Engineer: How does a helical binder cover exposed hydrophobic side chains while also satisfying the histidines, acidic groups and backbone around them? That is the problem at this site on a HicB-like antitoxin domain protein.

The target is: MLYPVYIHPGDNKHAHGVTFPDFPGCFSAADSWEELPAKIQEAVELYFEGETMEIPPPTPLEELVQRPEFEGGVWMMVDIDFSRVRPKAVRINISLPEALVRRIDEYAKAHQMSRSGFLAKVAEEAMRKKHN

The starting minibinder is: MEKFYRLLETFKKYMYHINPEIAEQIEEAIKNYNPEEIPERLQEIFANESEEDKLDLQEVLKVYRREKAEEEAQ

Computed backbone of the complex, before any changes:
Amino acid sequence: MLYPVYIHPGDNKHAHGVTFPDFPGCFSAADSWEELPAKIQEAVELYFEGETMEIPPPTPLEELVQRPEFEGGVWMMVDIDFSRVRPKAVRINISLPEALVRRIDEYAKAHQMSRSGFLAKVAEEAMRKKHN
Amino acid sequence: MEKFYRLLETFKKYMYHINPEIAEQIEEAIKNYNPEEIPERLQEIFANESEEDKLDLQEVLKVYRREKAEEEAQ
């Protein structure tokens, strides 16, 4: 999906610096222009790693170019692949106690999430808690 | 703290373009300060910087606080 990124061009002493208007706190840098797409992809994957937040939609470039904080640099539209941090859902068949399924569905509904969304969230949390 | 330090390293590299002196102080902080001390040291480093740069730092520090909370919940 195409996102605008703002690049501060470097030189032989400094890397090209990258900011992401749609991803606050996401930063990247590359030593060469050829590396930029790969470094941008790495930074976005790191930024969303282990996160369940929705990915913000891209801000239109015509709006961004009017903002005064963006001067002296260059805009780039970059195709970012989110499949590694938001993999496509796979259909699975599972068997759970009926009463547990009802409790899961009640909880998920109360928190505006799907059954599968709830299960994915708690599974990830449980596996993360076993890391040091 | 692994994600925080990876993000901080990337933020440091970005900061070399914006303010090399600040980037060098971030690198010193990574080398010389314990993880518990890092947030306060970084806030000292950025005390006289622009509001935009301070906001960028606060976004990075949100990750520290999130990971710290996860460690304490174990």

Analyst: The binder's first and fourth helices face the target's Phe27 loop, neighbouring strands and a helix carrying Leu46 and Tyr47. Every structure and effect on binding here is computed rather than measured.

Engineer: With that design as the reference, what do Leu7 to Met and Arg66 to Tyr do?

Analyst: Leu7 rests on target Leu46, and Arg66 forms a salt bridge with target Glu51. The mutant ranks about the same and is not kept. Met7 also reaches target Tyr47, while Tyr66 has no stable partner, so gain and loss may cancel.

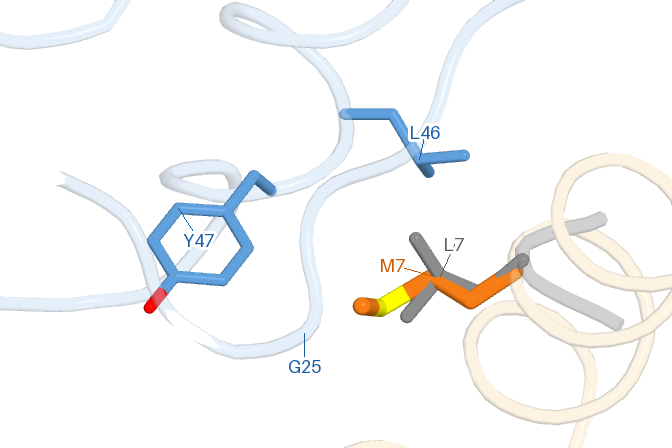
Leu7 to Met, with the old side chain gray, the new one orange, and target Gly25, Leu46 and Tyr47 blue. These views use one predicted model apiece and draw its polar contacts as dashes; a bond that most other predictions lack is treated as absent in the text.

Engineer: What about His17 to Tyr with Glu59 to Asp?

Analyst: His17 touches target His8, and Glu59 meets target Pro24 and Gly25. Predicted binding is far worse. The binder cannot be placed reliably, so no contacts explain the loss.

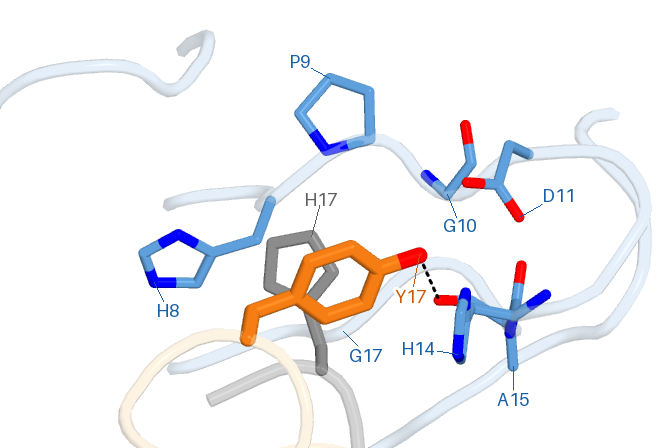
His17 to Tyr near target His8 and Ala15.

Engineer: Suppose Leu7 to Met comes with Arg66 to Ala.

Analyst: The old partners are again target Leu46 and Glu51. This pair is predicted to be neutral, and the reference stays. Met7 adds target Tyr47, and Ala66 loses the salt bridge. The binder shifts, with His17 gaining a backbone hydrogen bond and Lys3 losing one, perhaps an even trade.

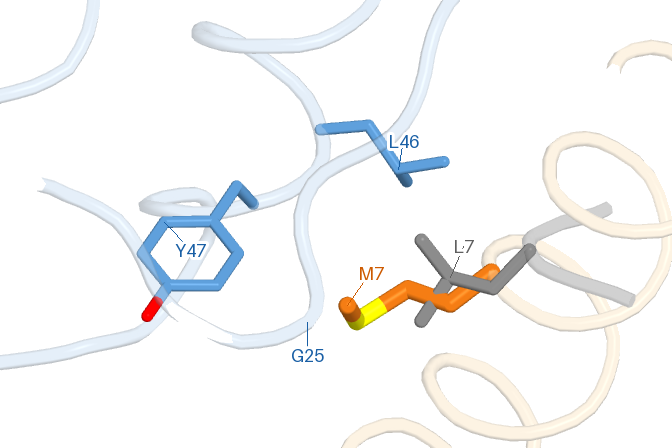
Leu7 to Met beside target Leu46 and Tyr47.

Engineer: And His17 to Gln with Asp56 to Leu?

Analyst: His17 lies against target His8, and Asp56, on the fourth helix, against target Phe27. The mutant ranks far better and becomes the reference. Gln17 keeps the His8 contact and hydrogen-bonds to the target's Ala15 backbone, while Leu56 covers target Gly25 and Phe27. The binder shifts, bringing Leu7 onto that ring too. Leucine probably suits an aromatic surface better than a carboxylate, which is costly to strip of water, but neither replacement is tested alone.

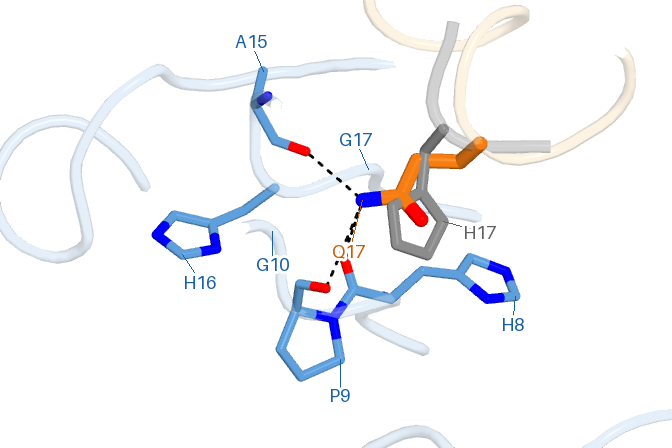
His17 to Gln with target His8 and Ala15.

Engineer: How do Thr10 to Phe and Val60 to Met fare?

Analyst: Thr10 sits on target Phe27, Ser28 and Ala29, and Val60 on Phe27. The modelled interface deteriorates sharply. Phe10 reaches target Lys39, Glu42 and Ala43, and Met60 keeps its contact, but the binder moves: Leu7 leaves target Phe27, and Tyr14 loses its hydrogen bond to target Thr19. The added bulk may prevent proper seating.

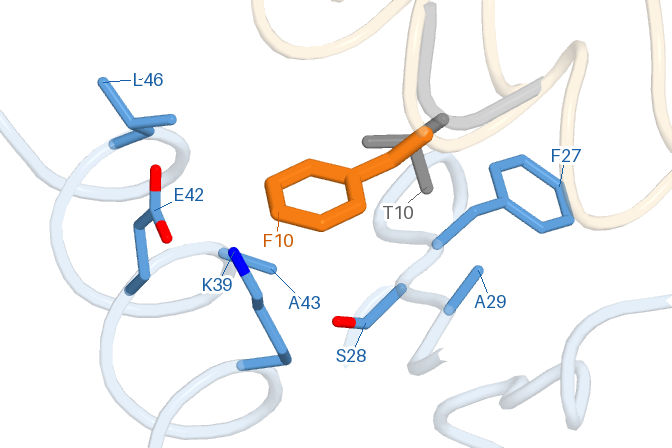
Thr10 to Phe near target Phe27, Lys39 and Glu42, with the old binder laid onto the new pose.

Engineer: What follows from Tyr16 to Gln and Arg66 to Ile?

Analyst: Tyr16 touches and hydrogen-bonds to target His14. Arg66 now bonds to the target backbone at Leu46 and Glu49 and pairs with Glu49's charge. The mutant ranks worse. Gln16 only grazes target Lys13 and His14, and Ile66 scarcely reaches Glu49. Arginine may matter more in this pose than at the start, though losing the tyrosine could also be responsible.

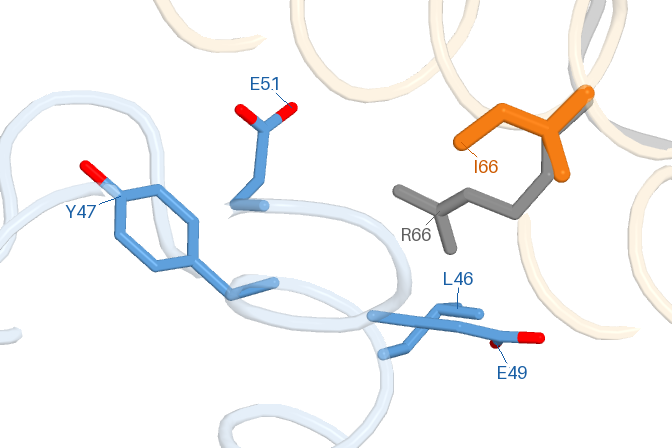
Arg66 to Ile beside target Leu46, Glu49 and Glu51.

Engineer: Take Thr10 to Arg with Val63 to Trp.

Analyst: Thr10 lies along target Phe27 to Ala29, and Val63 against target Leu46. The pair is predicted to be strongly deleterious. No dependable pose emerges, so crowding by the larger side chains is only a guess.

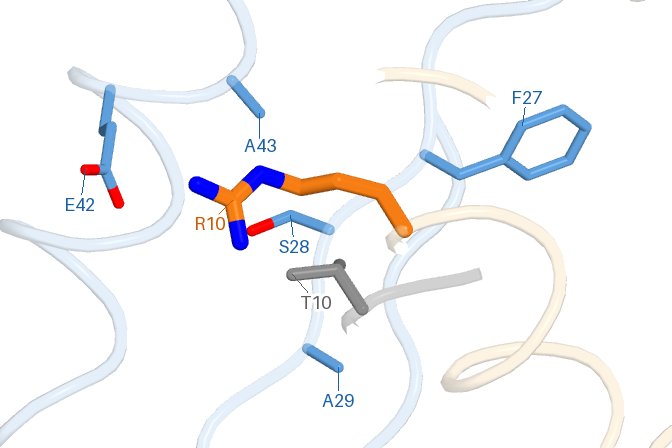
Thr10 to Arg near target Phe27, Ser28 and Ala29.

Engineer: What of Leu7 to Ile and Tyr16 to Met?

Analyst: Leu7 spans target Phe27 and Leu46, while Tyr16 engages target His14. This ranks far worse, with the binder's placement uncertain. Isoleucine's branching near the backbone or the lost tyrosine hydrogen bond could contribute.

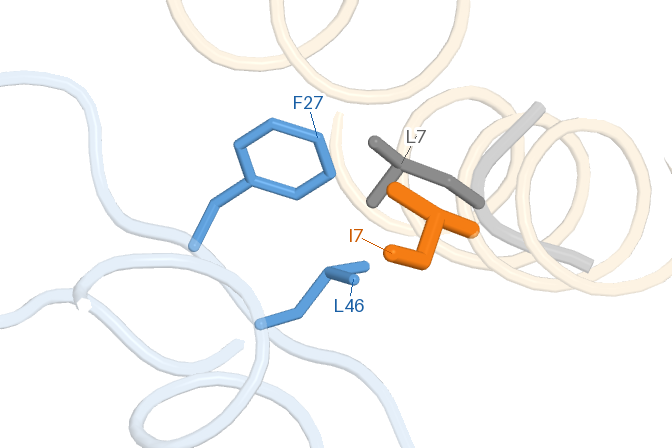
Leu7 to Ile by target Phe27 and Leu46, with the mutant laid onto the reference pose.

Engineer: And Lys3 to Leu with Tyr14 to Gln?

Analyst: Lys3 pairs with target Glu49. Tyr14 covers target Gly17, Val18 and Phe27 and hydrogen-bonds to Thr19. The mutant is predicted to bind far worse, and its pose is unresolved. Removing both a charge pair and a broad ring plausibly costs too much.

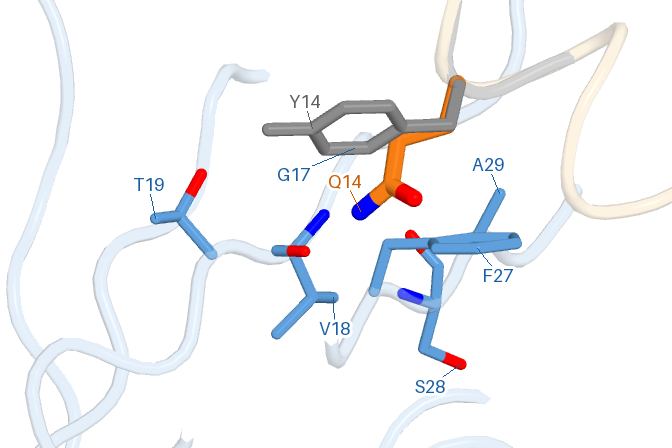
Tyr14 to Gln near target Val18, Thr19 and Phe27, overlaid on the reference pose.

Engineer: What happens with Lys62 to Asn and Ala73 to Glu?

Analyst: Lys62 bonds to the target's Tyr47 backbone and pairs with Glu51; Ala73 touches target His131. The ranking falls steeply, and no trustworthy pose remains. A more negative binder may suit this acidic site poorly.

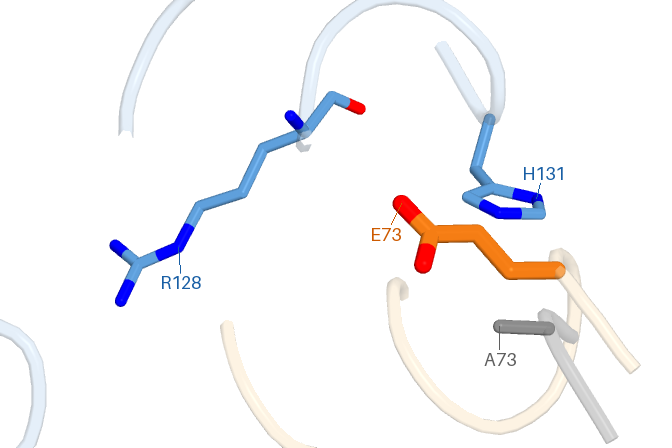
Ala73 to Glu near target Arg128 and His131, overlaid on the reference pose.

Engineer: How about Gln17 to Tyr and Leu56 to Asn?

Analyst: Gln17 meets target His8 and the Ala15 backbone; Leu56 covers target Gly25 and Phe27. The modelled interface becomes far worse. Tyr17 retains only His8 and Asn56 only Phe27, while a shift takes binder Leu7 off that ring. Weaker hydrophobic cover is a likely contributor, though tyrosine may also fit badly.

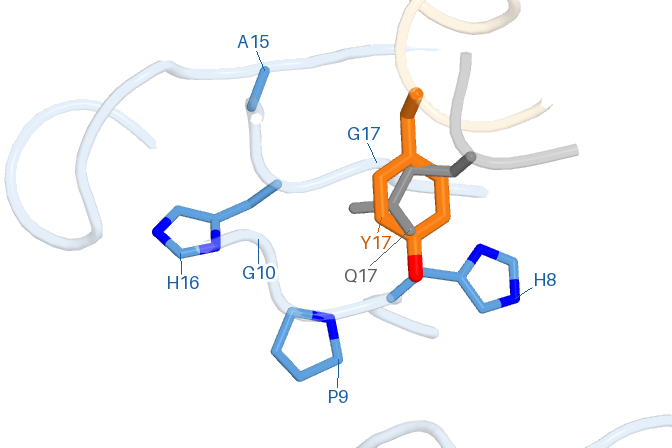
Gln17 to Tyr beside target His8 and Ala15.

Engineer: Consider Lys3 to Leu with Lys62 to His.

Analyst: These lysines pair with target Glu49 and Glu51 respectively, and Lys62 also bonds to the target's Tyr47 backbone. Predicted binding drops greatly. Without a reliable pose, lost charge complementarity is a reasonable but unconfirmed explanation.

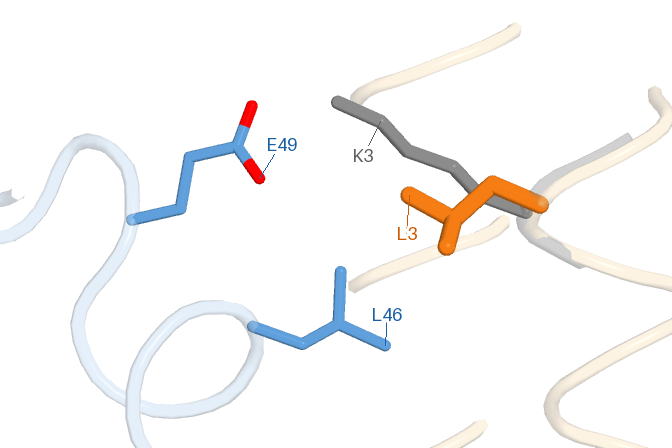
Lys3 to Leu near target Leu46 and Glu49, overlaid on the reference pose.

Engineer: And Tyr16 to Lys with Leu56 to Gln?

Analyst: Tyr16 leans on target His14, and Leu56 on target Gly25 and Phe27. The mutant ranks far worse. Lys16 merely brushes His14. Gln56 still touches Phe27 and bonds to Gly25's backbone, but the binder moves and its Leu7 leaves the ring again. The new hydrogen bond apparently cannot offset the losses.

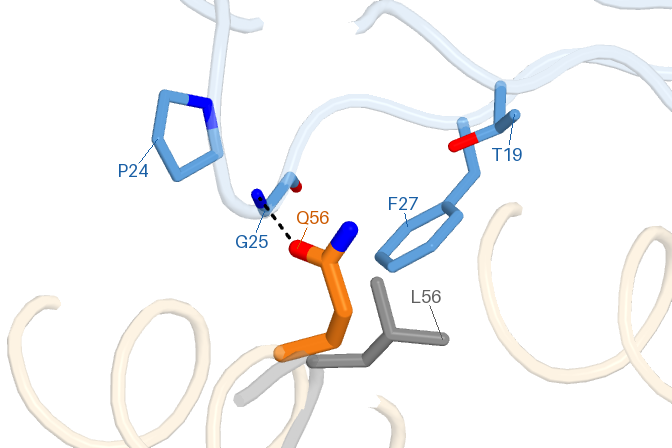
Leu56 to Gln by target Gly25 and Phe27, with the old binder laid onto the new pose.

Engineer: What do Ile18 to Lys and Glu59 to Gln give?

Analyst: Ile18 hardly reaches target His8, and Glu59 lies against target Gly25 and Tyr47. The modelled interface improves, making this the reference. Lys18 has no persistent contact, while Gln59 meets target Phe27 and Tyr47. A neutral amide may sit more easily beside those rings, and both replacements make the binder more positive, which could help near the target's acids.

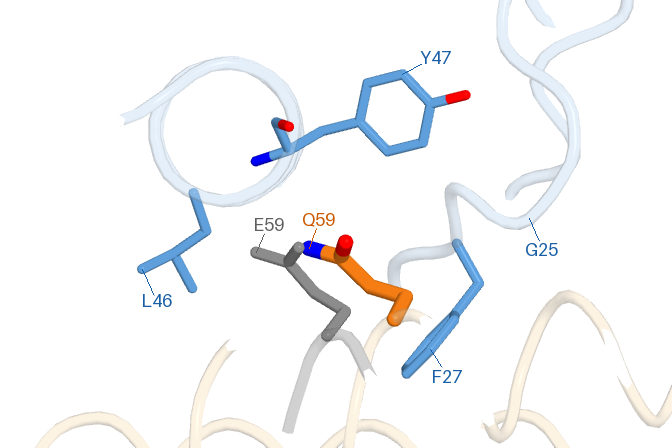
Glu59 to Gln among target Gly25, Phe27 and Tyr47.

Engineer: What about Thr10 to Val and Gln59 to Asn?

Analyst: Thr10 contacts target Phe27 to Ala29, and Gln59 target Phe27 and Tyr47. Predicted binding is about unchanged, so the reference stands. Val10 preserves threonine's contacts, suggesting that size matters more than the hydroxyl. Asn59 keeps Tyr47 and trades Phe27 for Gly25, bonding to its backbone, while binder Lys62 loses its salt bridge.

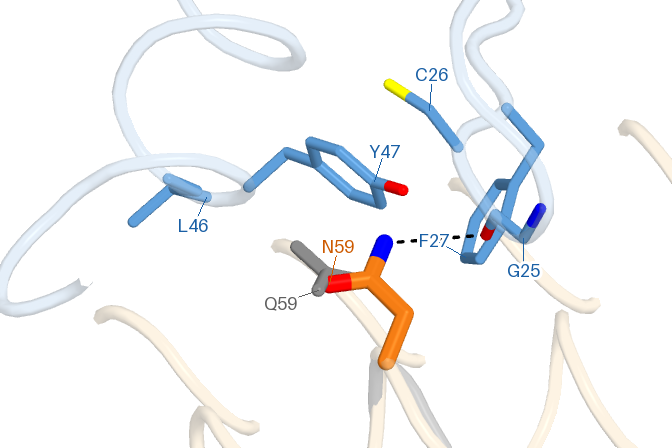
Gln59 to Asn near target Gly25, Phe27 and Tyr47.

Engineer: And Phe11 to Leu with Gln17 to Ser?

Analyst: Phe11 touches target Phe27, and Gln17 now bonds to the target backbone at His8 and Ala15. The mutant ranks about level and is not adopted. Leu11 maintains the Phe27 contact, while Ser17 only skims His8, so glutamine's hydrogen bonds may be dispensable.

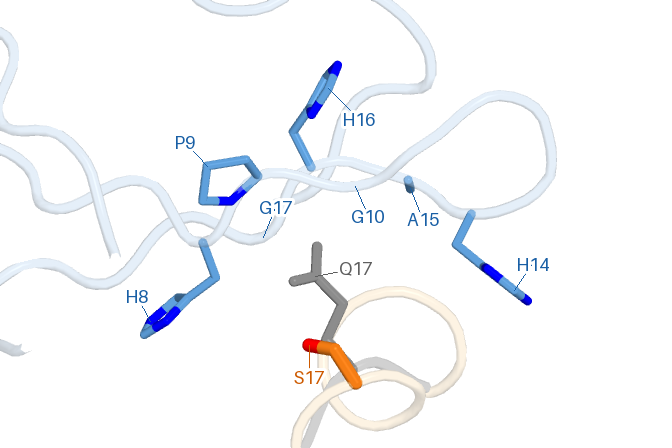
Gln17 to Ser beside target His8 and Ala15.

Engineer: Which design ranks best overall?

Analyst: The one carrying His17 to Gln, Ile18 to Lys, Asp56 to Leu and Glu59 to Gln. It ranks far better than the start, with a confidently predicted interface.

Its sequence is: MEKFYRLLETFKKYMYQKNPEIAEQIEEAIKNYNPEEIPERLQEIFANESEEDKLLLQQVLKVYRREKAEEEAQ

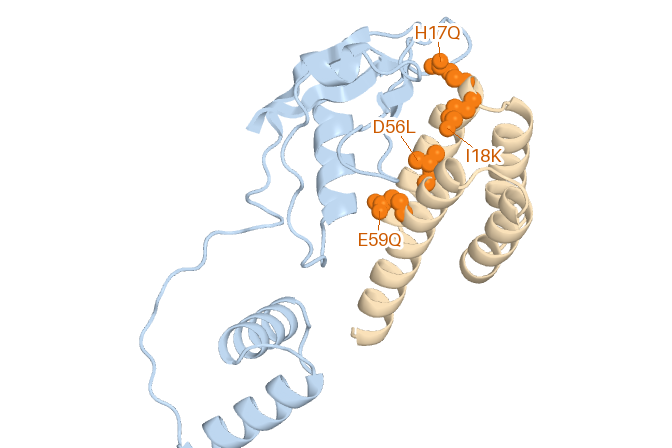
The final complex, with the target pale blue, the binder pale orange and the replaced side chains as orange spheres.

Engineer: What does this target want from a binder?

Analyst: The predictions favor enclosing target Phe27 with mostly hydrophobic side chains: binder Leu7, Phe11, Tyr14, Leu56 and Val60, with leucine apparently tolerated at 11. They favor a small residue at binder position 10, threonine or valine, and a neutral amide at 59. At the edges, binder Tyr14 bonds to target Thr19, Tyr16 meets target His14, and positive Lys3, Lys62 and Arg66 complement target Glu49 and Glu51. Glutamine or serine appears acceptable at 17.

They disfavor bulk at 10, tyrosine at 17, polar residues at 56, and removing the interface tyrosines or those positive charges. Because the replacements all come in pairs, each preference at a single position remains an inference.